A binder for this site on a Bacilli phosphoesterase has to satisfy two kinds of chemistry at once. Nonpolar side chains and exposed strand backbone lie beside an arginine-rich loop, so covering the greasy surface also means accommodating charges and hydrogen-bonding groups that would otherwise face water.

Target sequence: MNVLIISDSHGLEEELQTIAKRHEAEVDLMIHCGDSELETRHPALEPYAVVKGNCDFAGDFKDELLLNADSRKILVTHGHLHGIKETLLNVYYRAEELGADIICFGHSHIAGSEVLREKLMINPGSIRLPRVRRTESYAILTLENDAATVRFYDQAGNEIEDLQNRVTL

The starting minibinder, 68 residues long: SPKRSWIKWMKLDSIVQKKFDEENPTPEDFDKFTEEELDLAEEFVPFIPLLTPEMRKIMNAFKEKRGL

All structures and effects of edits described here are inferred from computational predictions rather than measured.

Initially, the binder's first helix lays Trp6 against the target's strands and sets Trp9, Met10 and Asp13 along the loops bearing target Ile110 and Val132. Binder residues 49 to 52 hold the arginine-rich loop through backbone hydrogen bonds. Each candidate is made from the running best and compared with it.

Per the model, T52L probably impairs recognition of the target. Binder Thr52 rests against target Val132 and Arg134 and shares a backbone hydrogen bond with Val132. With leucine, no reliable complex is predicted, suggesting that this loop position suits a small, beta-branched side chain. The start remains the running best.

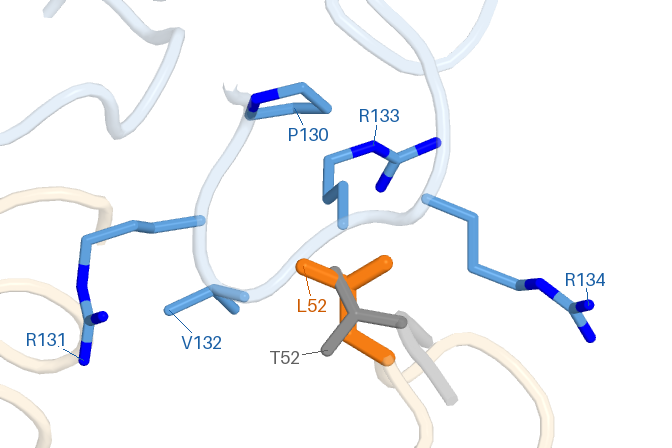
T52L beside target Pro130 to Arg134, with the old side chain gray, the new one orange and target residues blue. Each close-up shows one of several predicted models, with close polar atoms joined by dashes; the text counts only contacts that most of the models share.

Now, when it comes to W9Y with T52Y, predicted binding gets worse. Binder Trp9 ordinarily covers target Val132 and Arg133, on the loop that Thr52 also holds. The double tyrosine candidate cannot be placed with confidence, so neither edit can be singled out, and both are dropped.

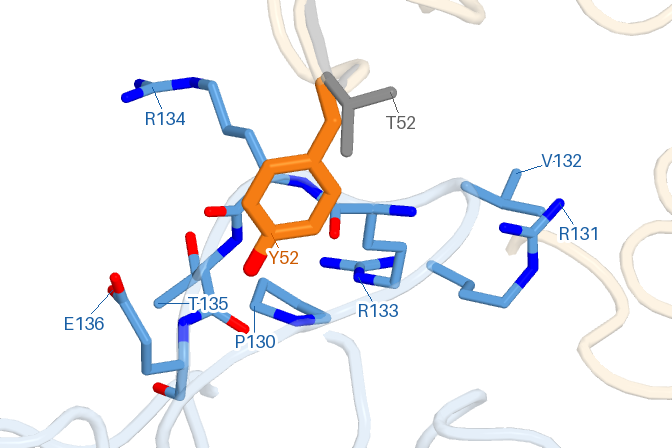
T52Y, overlaid on the earlier design's pose, near target Pro130 to Glu136.

The combined R4M and L51M change seems to help predicted binding greatly. Binder position 4 has no stable target contact before or after, while position 51 goes from packing against target Val132 to merely grazing Val132, Arg133 and Arg134. These contacts do not explain the gain. Both edits enter the running best.

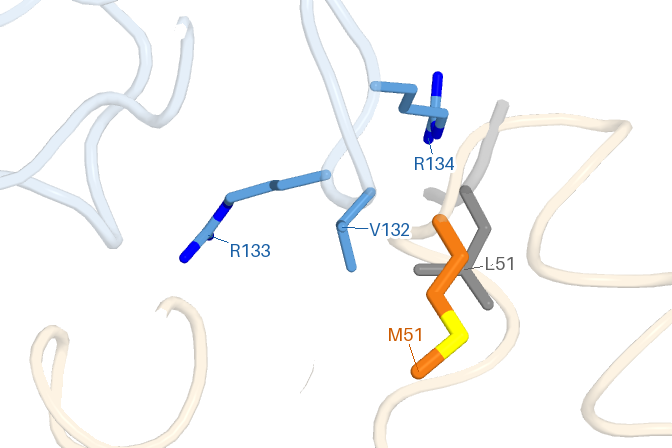
L51M beside target Val132, Arg133 and Arg134.

With W6T and D13Q, the binder is predicted to hold the target far less tightly. Binder Trp6 spans target Phe105, Ala111 to Glu114, Met121 and Asn123, while Asp13 forms a salt bridge with target Arg131. Threonine offers much less nonpolar surface and glutamine has no charge; either could explain why no dependable pose emerges. Neither is kept.

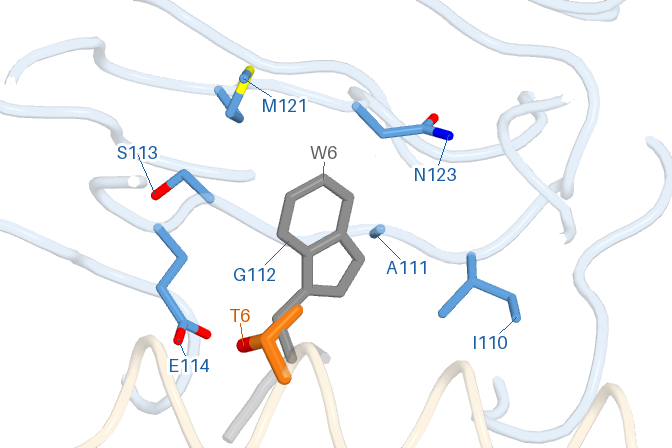
W6T, overlaid on the earlier design's pose, among target Ile110 to Glu114, Met121 and Asn123.

Per the model, K3Y with T52W probably impairs recognition severely. In the running best, binder Lys3 hydrogen-bonds to the backbone of target Gln164, and Thr52 sits against Val132. This candidate has no convincing docked arrangement and is set aside. Crowding at position 52 would fit the leucine and tyrosine results, though losing Lys3 may contribute.

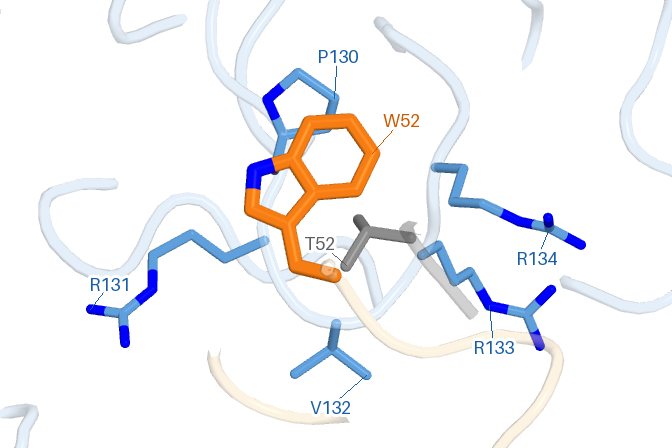
T52W beside target Pro130 to Arg134.

When it comes to W6F with M10F, modelled binding gets worse. Binder Phe6 keeps much of tryptophan's packing but loses target Met121 and, lacking a ring NH, the hydrogen bond to the Ile110 backbone. Binder position 10 shifts from target Leu88 and Ile110 to Ile84, Lys85 and Ser108, perhaps because a rigid ring cannot settle where methionine does. Binder Lys3 gains a contact with target Asp162, but the running best stands.

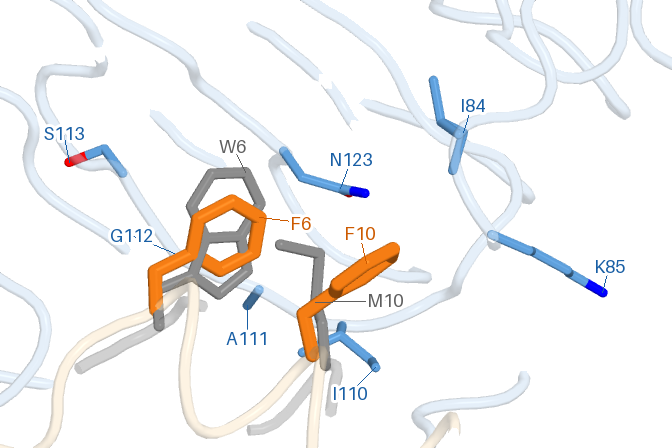
W6F and M10F among target Ile84, Lys85, Ile110 to Ser113 and Asn123.

The I7K and W9D change seems to hurt badly in the prediction. Binder Lys7 still leans on target Glu114, and Asp9 touches Val132 while forming a salt bridge with Arg133. However, the binder loses backbone hydrogen bonds from Trp6 to target Glu114 and from Pro49 to Arg134, plus Met10's contact with Leu88. A new charge pair may be poor compensation for nonpolar cover. Both edits are discarded.

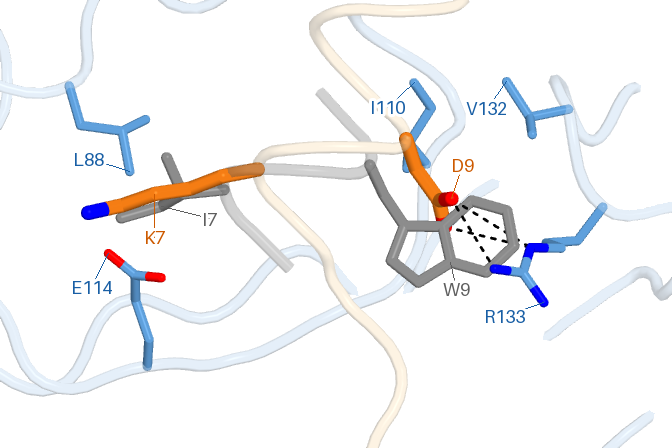
W9D and I7K with target Leu88, Ile110, Glu114, Val132 and Arg133.

With W9N and M10W, the modelled binder appears to bind much less tightly. The edits replace the side chains covering target Val132 and Arg133, and Leu88 and Ile110, respectively, and leave no trustworthy pose. Polarity at binder position 9, bulk at 10, or both could be responsible. The running best is unchanged.

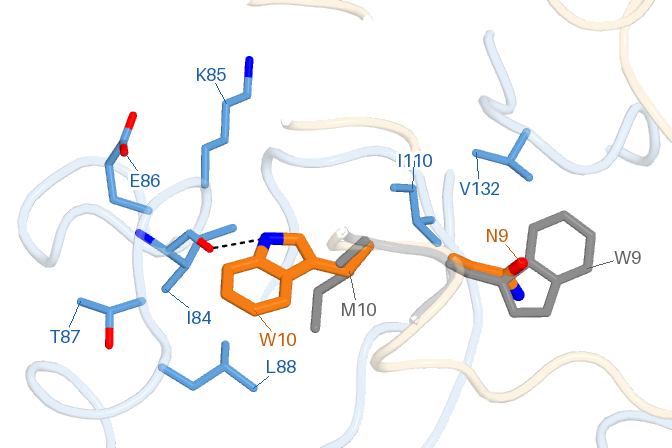
M10W and W9N near target Ile84 to Leu88, Ile110 and Val132.

Per the model, L50F with M51V probably weakens recognition sharply. Binder Leu50 pairs its backbone with that of target Arg134, and Met51 only brushes the same loop. The candidate's placement is uncertain, so contacts offer no explanation, and neither edit is retained.

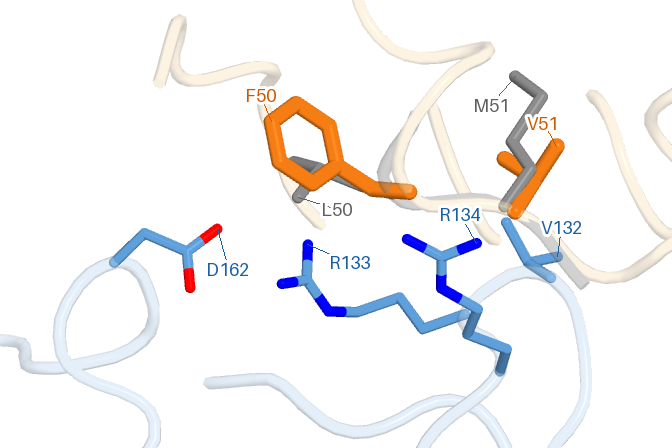
L50F and M51V near target Val132 to Arg134 and Asp162.

Now, for W6L with F20V, predicted binding gets better. Binder Leu6 covers less than tryptophan, touching target Ile110 and Gly112 while keeping its backbone hydrogen bond to Glu114. Its neighbours gain contacts: Ile7 with target Leu88, Trp9 with Ile110, and Met10 with Ile84. A smaller side chain may let the helix settle differently, although F20V, with no lasting target contact either way, could act through the fold. Both edits join the running best.

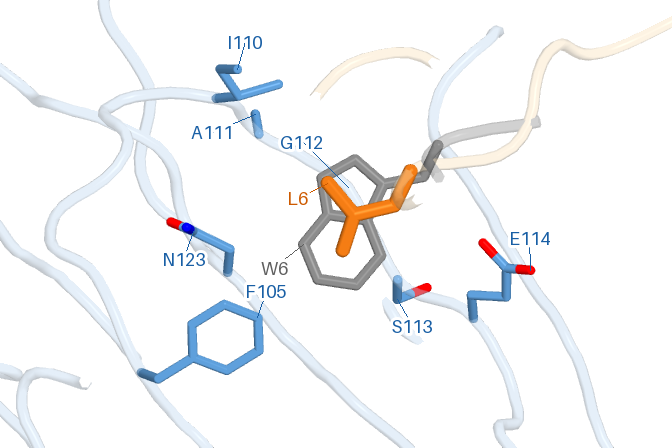
W6L among target Phe105, Ile110 to Glu114 and Asn123.

The M10W change, made alone, seems to hurt predicted binding greatly. Binder Met10 nestles against target Ile84, Leu88 and Phe105. Tryptophan gives up Ile84 but adds Ile110, Asn123 and a hydrogen bond to the Ile110 backbone. Added contacts need not mean better fit: as with phenylalanine, the ring may be too rigid or bulky here. Met10 stays.

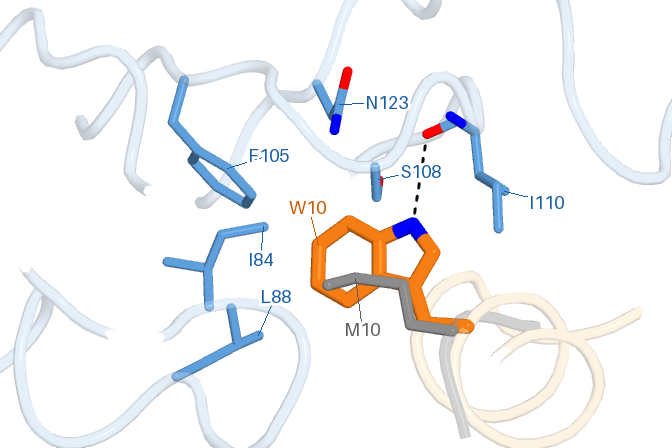
M10W among target Ile84, Leu88, Phe105, Ser108, Ile110 and Asn123.

With D13P and L50M, the binder is expected to bind far less tightly. Binder Asp13 touches target Ile110 and Val132 and pairs with Arg131, while Leu50 bonds to the Arg134 backbone. No credible complex is predicted after the edits, and both are dropped. Proline removes the charge and tends to break helices, making it the likelier cause, though it is not tested alone.

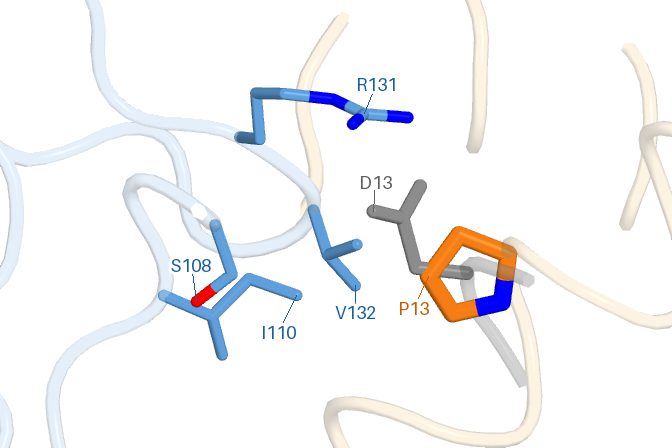
D13P near target Ser108, Ile110, Arg131 and Val132.

Per the model, L50E probably leaves recognition of the target about as it was. Binder Glu50 preserves the backbone bond to target Arg134 and adds a salt bridge with Arg133, but also approaches negatively charged Asp162. Attraction and repulsion may roughly cancel. The running best keeps Leu50.

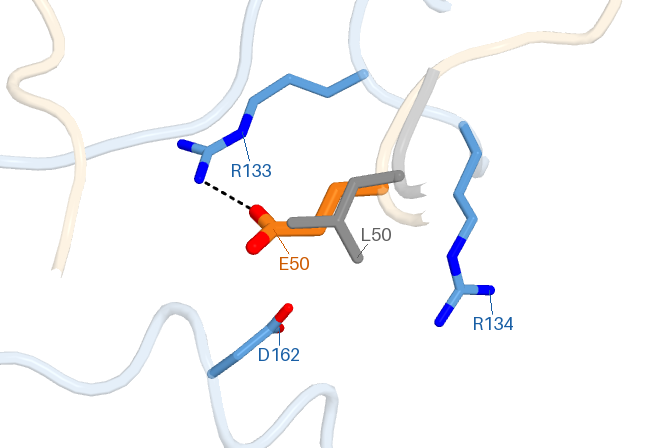
L50E beside target Arg133, Arg134 and Asp162.

When it comes to L6Q with E22K, computed binding gets much worse. Binder Gln6 hydrogen-bonds to the backbone of target Gly112 but loses leucine's packing against Ile110. Reversing the charge of binder Glu22 removes its salt bridge with target Arg131. Binder Gln17 also loses Arg131, and Lys18 its bridge to target Glu86. Both lost packing and lost charge pairing plausibly matter, and neither edit goes forward.

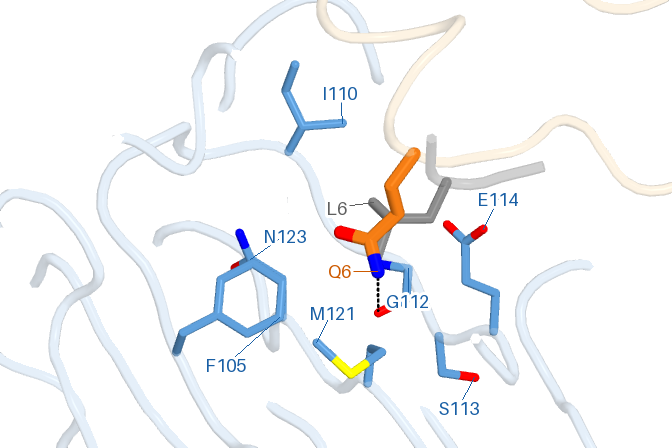
L6Q among target Phe105, Ile110, Gly112 to Glu114, Met121 and Asn123.

The E22W and L50N change seems to hurt in the model. Binder Asn50 keeps the backbone bond to target Arg134 and adds a hydrogen bond to Asp162. Trp22, however, abandons target Arg131, and binder Lys3 loses its bond to Gln164. The missing salt bridge is a reasonable suspect, since E22K removes it too. The running best stands.

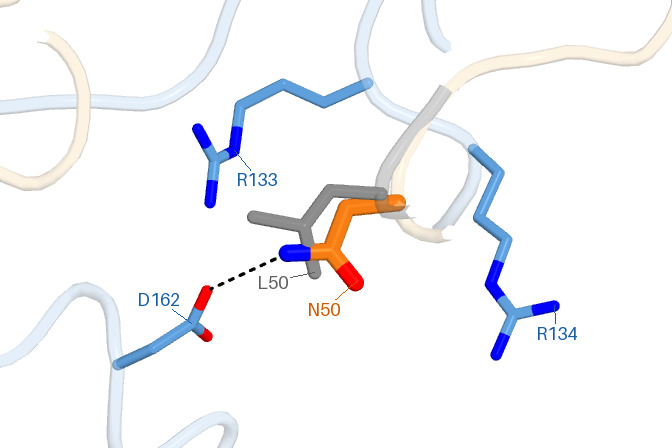
L50N beside target Arg133, Arg134 and Asp162.

With W9M, the binder appears in the prediction to bind more tightly. Binder Met9 touches the same target residues as tryptophan: Ile110, Val132 and Arg133. Elsewhere, binder Met4 reaches target Arg133 and Leu6 adds Ser113 and Asn123, while Thr52 stops packing against Val132. A flexible chain may preserve the nonpolar cover while letting the helix seat better. The edit is kept.

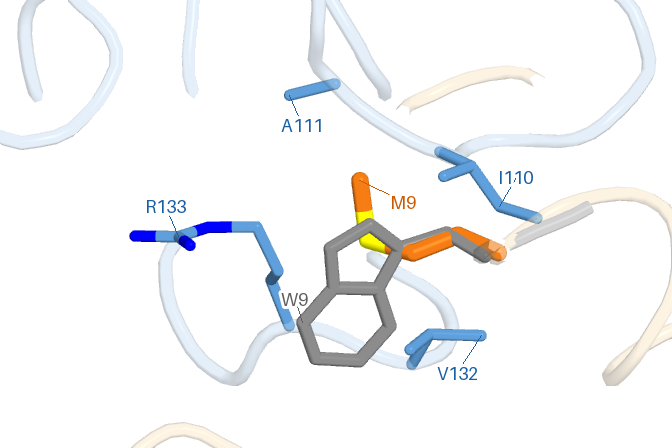
W9M beside target Ile110, Ala111, Val132 and Arg133.

The best design overall carries R4M, W6L, W9M, F20V and L51M. Its interface is confidently modelled, and its predicted binding ranks far above that of the start.

Its sequence: SPKMSLIKMMKLDSIVQKKVDEENPTPEDFDKFTEEELDLAEEFVPFIPLMTPEMRKIMNAFKEKRGL

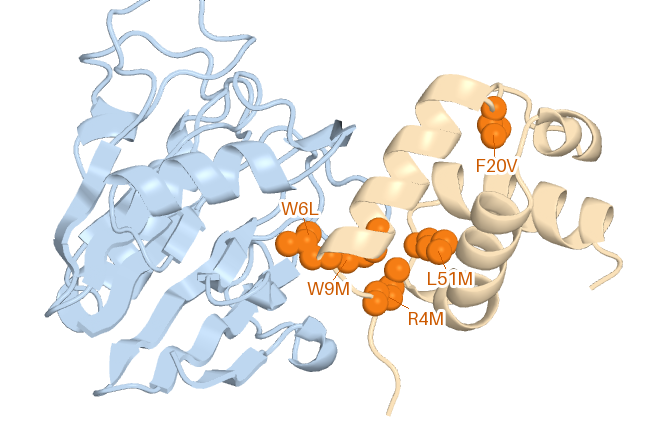
The whole final complex, with the target pale blue, the binder pale orange and side chains that differ from the start as orange spheres.

For this target, the predictions favor a first helix with medium-sized aliphatic side chains: Leu6 against the target's strands, Met9 across Ile110, Val132 and Arg133, and Met10 against Ile84, Leu88 and Phe105. Candidates with aromatic or polar residues at these binder positions fare worse, although only W9M and M10W are tested alone.

They also favor acidic binder residues at 13 and 22, facing target Arg131, and a backbone at 49 to 52 that hydrogen-bonds to target Val132 and Arg134. That stretch does best with methionine at 51 and compact threonine at 52, and accepts leucine or glutamate at 50. The changes to avoid are added bulk at 10 or 52, proline within the first helix, and loss of the charges that pair with target Arg131.